# Side-chain swaps in a minibinder against a *Thiospirochaeta perfilievii* protein

The target was a dinitrogenase iron-molybdenum cofactor biosynthesis domain-containing protein from *Thiospirochaeta perfilievii*. Its site comprised a hydrophobic strand, neighbouring helices and loops bearing several lysines, and the C-terminal tail.

Target sequence: MRSKDLESFKICIGTNDNRSIANTHLGDTSFFNIYELYNNQEFKFVKQIVNSSKDMDHSKEDKMRSIIRLIGDVEVLVSKQKSPNFIKISQKTKYLPIIVKADTLDSVIEIIGRSFTEIYKSIGTMDIILDF

Starting 94-residue minibinder: SEELILLRDPKKIMENPELLAHLVILMIEDELERQGKEEDVKFMEKVAEAVEREENVEKIERILKVAKRILKALRGGKPLSEEDRRELERIISE

Computed backbone of the complex, before any changes:
């Protein structure tokens, strides 16, 4: 069995201190940490991205486009917050948005790793259509 | 008790008043933007900010009820009514 047959996906976690998942909106968050998670519950740090648009006097839409451009080809975005902008991402982009109840980067990674199969199946799903 | 929420799972959204309120408000804003009602969009953004800050689920559910009514009215060709706007303002200010 080739090692590249091991399933994986990349996640983006916002952080202001490189220890805690940020409690700020993505547009106001200092860093985006990229990790790759594997189907065997291992993970690796890929890179940290500095949010260059954080202090810019830009519209919310311009900031979101800049963040998407910076983050690039990750599959999953992670947040603590049920914010309007995070919900908009779930409706307007290919990124799979996940809300977590956890405080530290390590605990977030562990929670996501435990749900690997459910998340992996959901990557690439289309927009949600809710009928009211 | 849910430590993780996938936002593309319809069941998770329908079970979560905060998420559902934000989604309904986003749909209202999209409709208002199509109609060129920028003042009403700004008002609804204020409502979304209030939901984001709110910890009282019952208050969020009251906002959601009014928001669903607004969305139905907008899709039926009616404007955002002054009565509904005032009701949202009242709930937010409590």
């Amino acid at each position: 069995m080739r090692s590249k047959d091991l399933e994986s996906f990349k996640i983006c976690i916002g952080t202001n201190d490189n220890r805690s998942i940020a409690n700020t909106h993505l547009g106001d968050t200092s860093f985006f940490n990229i990790y790759e998670l594997y189907n065997n519950q291992e993970f690796k740090f890929v890179k940290q991205i500095v949010n260059s648009s954080k202090d810019m006097d830009h519209s919310k839409e311009d900031k979101m486009r800049s963040i998407i451009r910076l983050i690039g080809d990750v599959e999953v975005l992670v947040s603590k917050q049920k914010s309007p902008n995070f919900i908009k991402i779930s409706q307007k982009t290919k990124y799979l948005p996940i809300i977590v109840k956890a405080d530290t980067l390590d605990s977030v990674i562990e929670i996501i790793g435990r749900s690997f199969t459910e998340i992996y199946k959901s990557i690439g799903t289309m927009d949600i259509i809710l009928d009211f | 008790s849910e430590e993780l929420i996938l936002l593309r799972d319809p069941k998770k959204i329908m079970e979560n008043p905060e998420l559902l309120a934000h989604l309904v408000i986003l749909m209202i804003e999209d409709e208002l933007e199509r109609q060129g009602k920028e003042e009403d969009v700004k008002f609804m953004e204020k409502v979304a900010e209030a939901v984001e800050r709110e910890e009282n689920v019952e208050k969020i559910e009251r906002i959601l009820k009014v928001a669903k009514r607004i969305l139905k009215a907008l899709r039926g060709g009616k404007p955002l009514s002054e009565e509904d706007r005032r009701e949202l303002e009242r709930i937010i200010s409590e």

All structures and binding effects described here were computed, and none were measured. Each mutant was compared with the parent sequence, meaning the best design up to that point.

## R to L at position 8, D to W at position 30

The predicted change in binding was a decrease. Binder R8 had hydrogen-bonded to the target backbone at T93, K94, Y95 and T125, and binder D30 had paired with target K92. Neither replacement side chain could make those bonds, although the mutant could not be placed reliably.

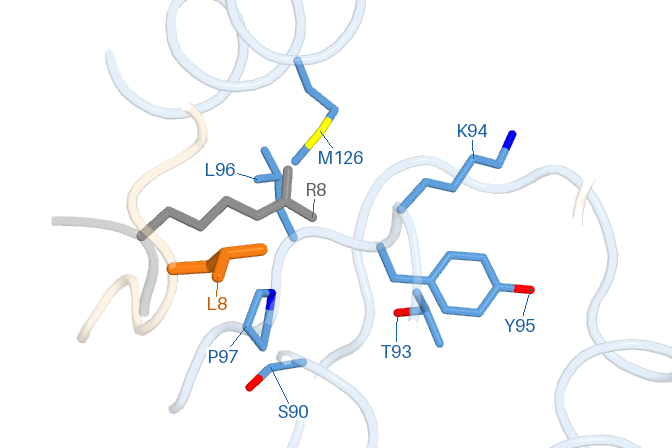
R to L at position 8, with the old side chain gray, the new one orange, and target residues including T93, K94 and Y95 blue. Here and below, any dashes link polar atoms that lie close in one sampled model; a bond that most other predictions lack is treated as absent in the text.

## S to Q at position 1, L to F at position 6

Predicted affinity was reduced. Binder S1 had made no lasting contact, whereas L6 had rested against target I98 and E118. Phenylalanine may have been too bulky there, but no dependable complex emerged to show it.

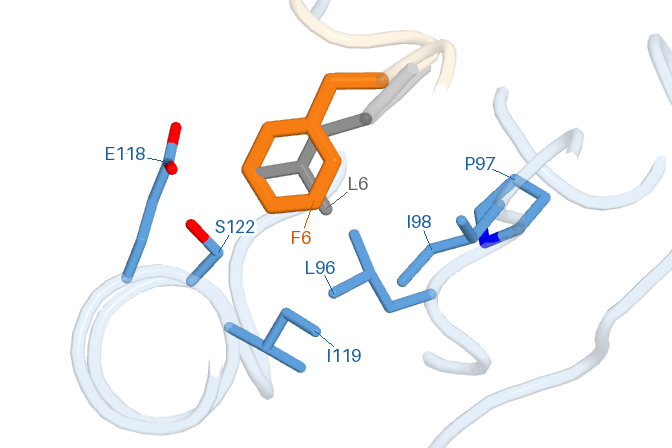
L to F at position 6, with target L96, I98 and E118.

## E to K at position 3, L to Q at position 7

Binding was expected to be weaker than the parent sequence's, and the mutant's placement was uncertain. Binder E3 had formed a salt bridge with target R114, and binder L7 had nestled among target F86, I87, P97 and I99. Either charge reversal or a polar amide in that hydrophobic patch could have been responsible.

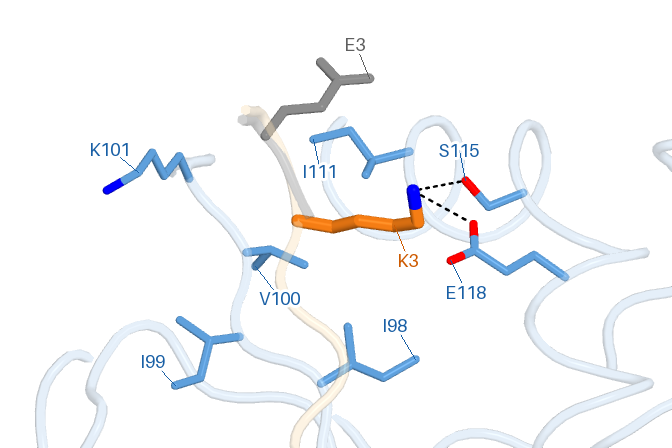
E to K at position 3, with target K101 and I111.

## L to N at position 4, E to T at position 52

This sequence was predicted to bind more loosely, with no well-defined binding mode. Binder L4 had lain against target I98, I111 and I112, a nonpolar surface probably ill suited to asparagine. Binder E52 had hydrogen-bonded to target H25.

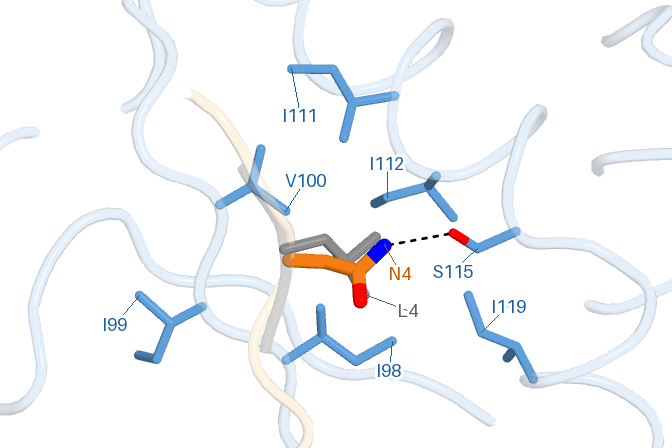
L to N at position 4, with target I98, I111 and I112.

## H to Y at position 22, L to Y at position 23

Affinity was estimated to be higher than that of the parent sequence, and both swaps were kept. Binder Y22 retained histidine's hydrogen bond to the target K82 backbone and added packing against target K82 and S83. Binder Y23 newly reached target I87 and I128 and hydrogen-bonded to target S90. The larger rings plausibly filled the interface better, though neither was tested alone.

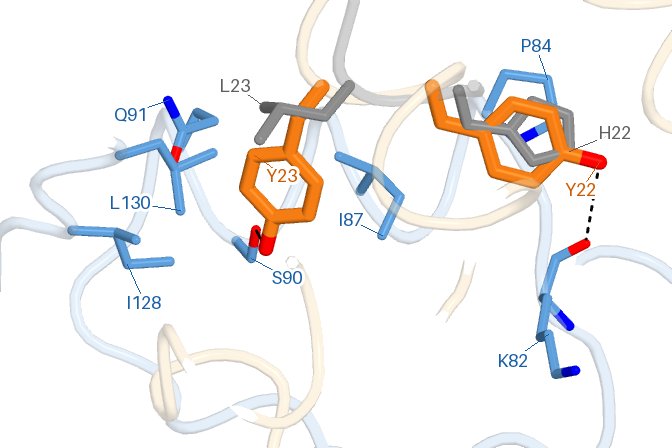
H to Y at position 22 and L to Y at position 23, with target K82, I87, S90 and L130.

## E to T at position 2, L to K at position 7

The computed effect on binding was a large decrease, and no trustworthy arrangement was found. Binder E2 had only grazed target K101, so the likelier cause was putting a charge into the hydrophobic patch around binder L7.

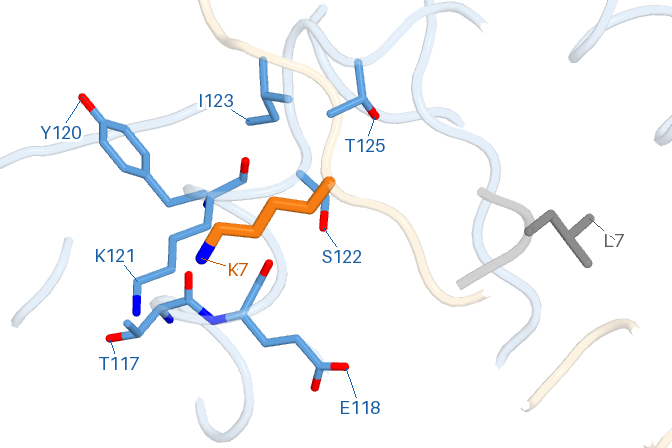
L to K at position 7, overlaid on the earlier design's pose, with target E118, K121 and S122.

## L to Q at position 6, L to P at position 7

Modelled affinity was sharply reduced. Binder L6 had touched target L96, I98 and E118, while the backbone of binder L7 had hydrogen-bonded to target P97. Proline lacks an amide hydrogen and may have broken that pairing, though the mutant's position was unresolved.

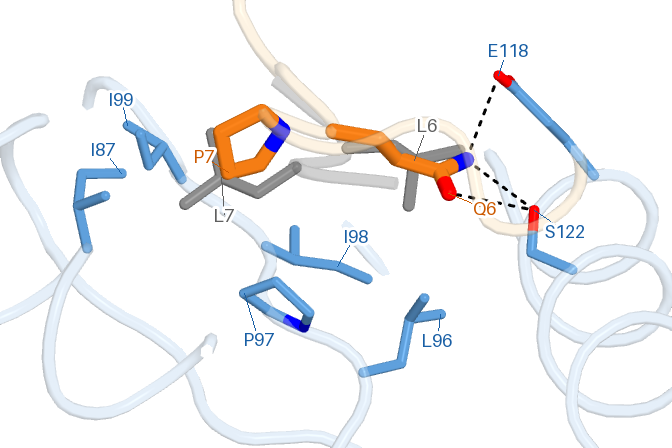
L to Q at position 6 and L to P at position 7, with target P97, I98 and I99.

## E to D at positions 2 and 18

Binding was expected to be much stronger than the parent sequence's, and both swaps were carried forward. Binder D2 still only brushed target K101. Binder D18 made a salt bridge to target K82 that the parent sequence lacked, and binder N16 gained a hydrogen bond to the same lysine. The shorter acid may have held K82 more favorably, but its contribution was not isolated.

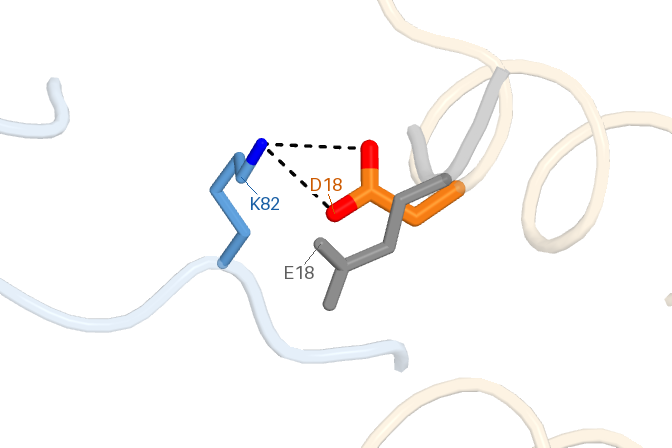
E to D at position 18, with target K82.

## L to V at position 7, I to W at position 13

This sequence was predicted to bind far more loosely. Binder V7 touched target I87 but lost leucine's contact with target F86 and its backbone hydrogen bonds to S90 and P97. Binder W13 reached target I128, while binder P10 and M14 left target L130. Valine may have been too short, or tryptophan too large.

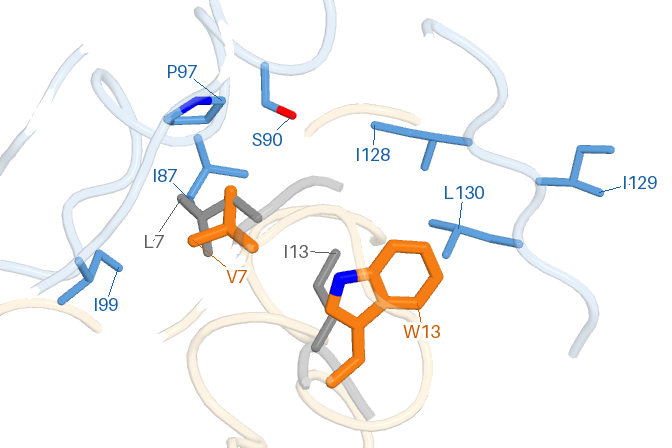
L to V at position 7 and I to W at position 13, with target P97, I128 and L130.

## L to V at position 19, L to E at position 20

Estimated affinity was far lower than that of the parent sequence. Binder V19 still touched target K82, and position 20 stayed marginal to the interface, so direct contacts explained little. Binder L7 and R8 lost hydrogen bonds to target S90 and K94, respectively, suggesting an indirect effect.

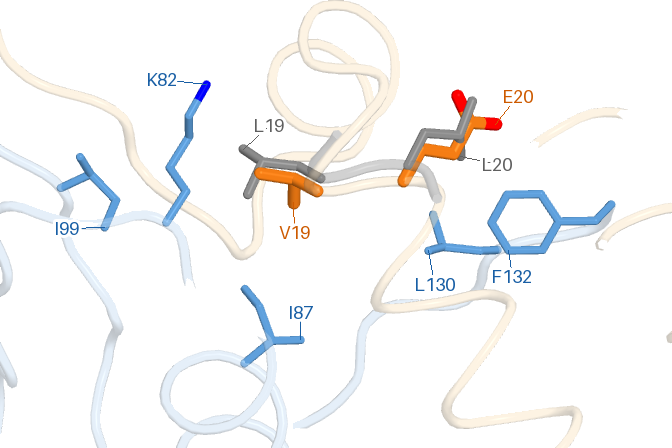
L to V at position 19 and L to E at position 20, with target K82, L130 and F132.

## E to M at position 3, E to I at position 29

Predicted binding showed a large decrease. Binder M3 kept the backbone hydrogen bond to target K101 but gave up the salt bridge to target R114, and binder I29 lost the one to target K88. Removing acids opposite these basic residues was the probable cost.

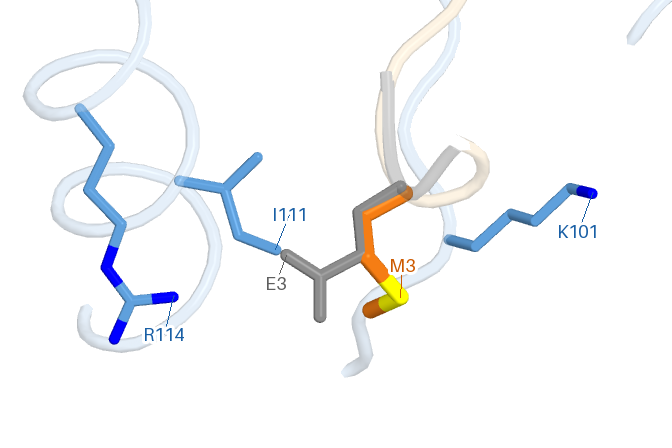
E to M at position 3, with target K101, I111 and R114.

## L to E at position 19, E to S at position 29

Computed affinity was greatly reduced. Binder position 19 lost its contact with target K82, position 29 lost its salt bridge to target K88, and the binder shifted on the target. The new glutamate did not pair with K82, despite their opposite charges.

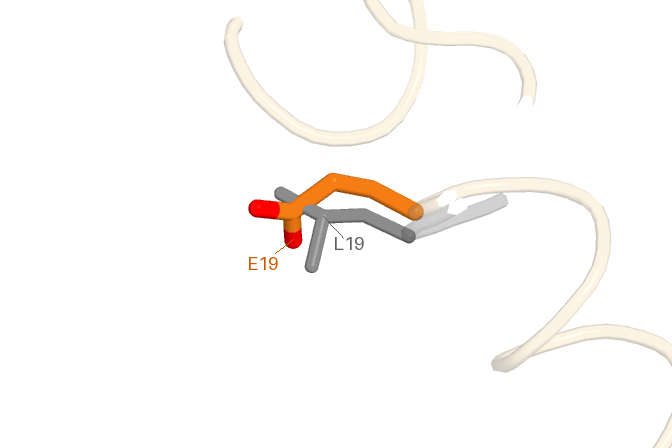
L to E at position 19, with the old binder overlaid on the new pose and no target residue near enough to draw.

## I to L at position 5, L to R at position 26

Binding was expected to be much weaker than the parent sequence's. Binder L5 preserved the backbone pairing with target I99. Binder R26 kept leucine's contacts but brought positive charge beside target K88 and K92, and binder E29 lost its bridge to K88. Repulsion was the likely explanation.

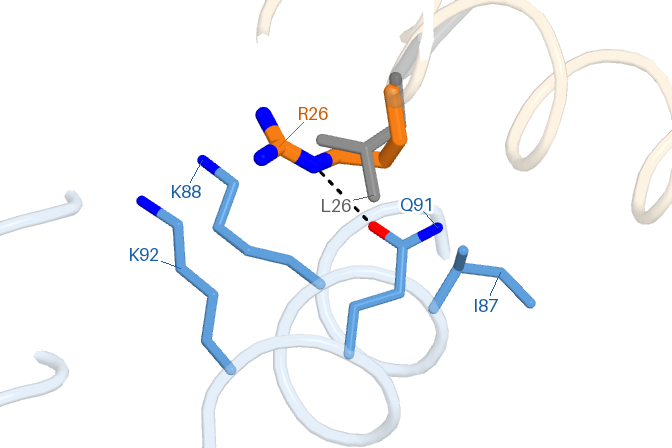
L to R at position 26, with target I87, K88, Q91 and K92.

## L to D at position 26, M to K at position 27

This sequence was predicted to bind more tightly and became the parent sequence. Binder D26 traded leucine's packing against target I87, K88 and Q91 for a salt bridge with target K92, while binder K27 only skimmed target Q91. Together with the arginine result, this suggested a preference for negative charge at position 26.

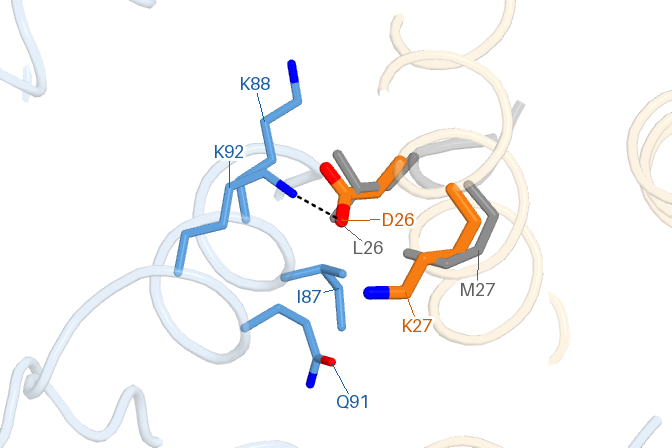
L to D at position 26 and M to K at position 27, with target K88, Q91 and K92.

## I to V at position 13, D to L at position 18

Affinity was estimated to be lower than that of the parent sequence. The smaller binder V13 kept target L130 but no longer reached I87 or I128. Binder L18 could not form the salt bridge to target K82, and binder N16's hydrogen bond to that lysine also disappeared. Either swap could have contributed.

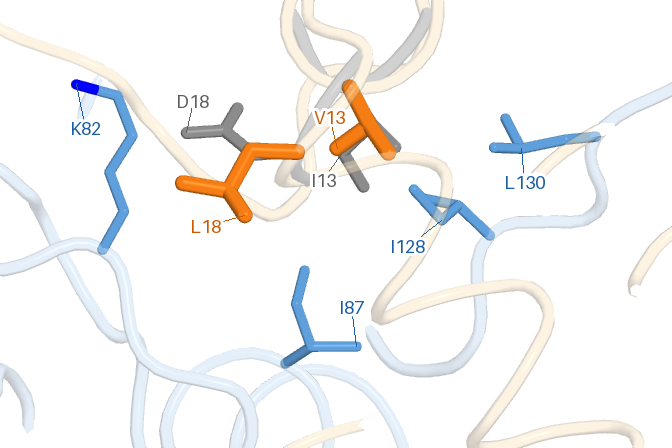
I to V at position 13 and D to L at position 18, with target K82, I87, I128 and L130.

## L to T at position 6, E to T at position 45

Essentially no change in binding was predicted, and the parent sequence was retained. Of leucine's target partners, binder T6 kept only I98. Binder T45 lost a salt bridge to target K88, but binder D26 gained one there, perhaps compensating.

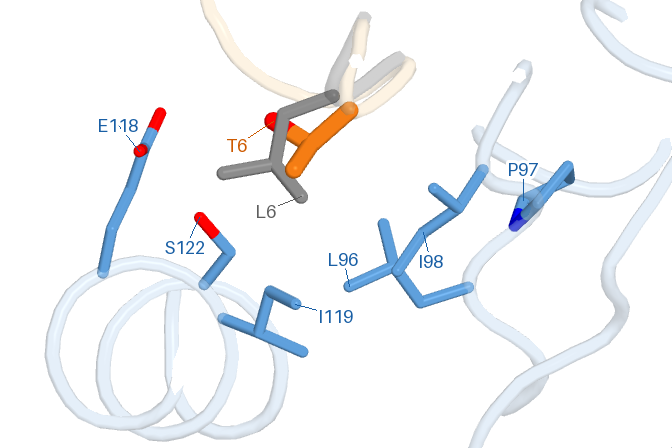
L to T at position 6, with target L96, I98, E118 and S122.

## E to Q at position 52, L to I at position 71

Modelled affinity was about unchanged, and neither swap was adopted. Binder Q52 stayed against target S83 and P84 without the hydrogen bond to target H25, which therefore appeared dispensable. Binder I71 touched target F132, as leucine had.

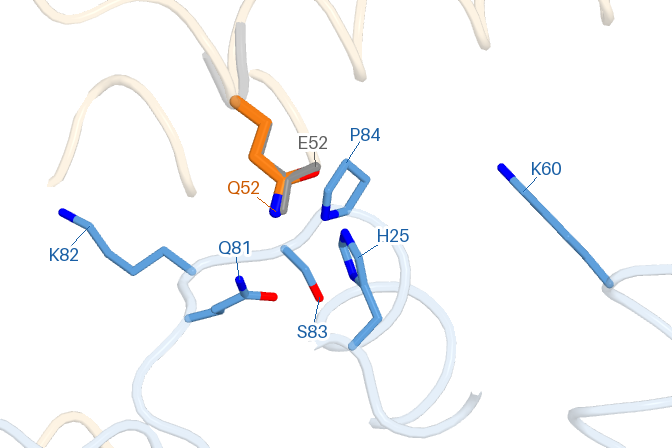
E to Q at position 52, with target H25, S83 and P84.

## The final design and the target's preferences

The best design carried D2, D18, Y22, Y23, D26 and K27. It had a confidently modelled interface and was predicted to bind far better than the starting design.

Final sequence: SDELILLRDPKKIMENPDLLAYYVIDKIEDELERQGKEEDVKFMEKVAEAVEREENVEKIERILKVAKRILKALRGGKPLSEEDRRELERIISE

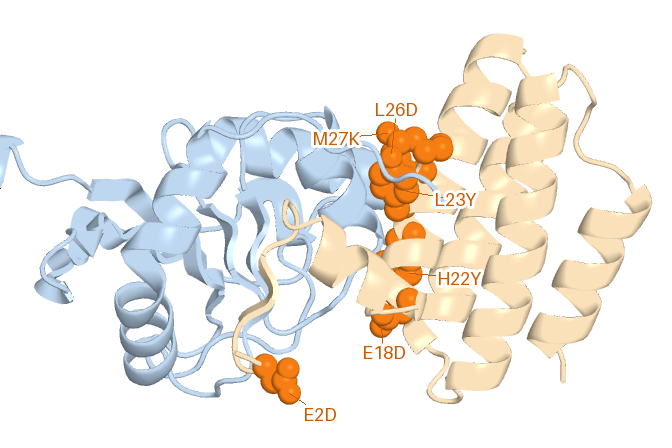
The final complex, with the target pale blue, the binder pale orange, and side chains that differ from the start as orange spheres.

Because swaps came in pairs, preferences at single positions remained inferences. The predictions favored a binder N-terminal segment paired with the target's strand, with leucines at positions 4 and 7 on hydrophobic patches and R8 bonding to the target backbone. They also favored isoleucine at 13, leucine at 19 and tyrosines at 22 and 23. Around this core, they favored binder acids opposite target bases: E3 with R114, D18 with K82, E29 with K88, and D26 and D30 with K92.

Threonine at binder positions 6 and 45, glutamine at 52 and isoleucine at 71 appeared tolerated. The predictions disfavored every mutant that replaced binder L7, I13 or L19, removed the acid at 3, 18, 29 or 30, or put positive charge at 26.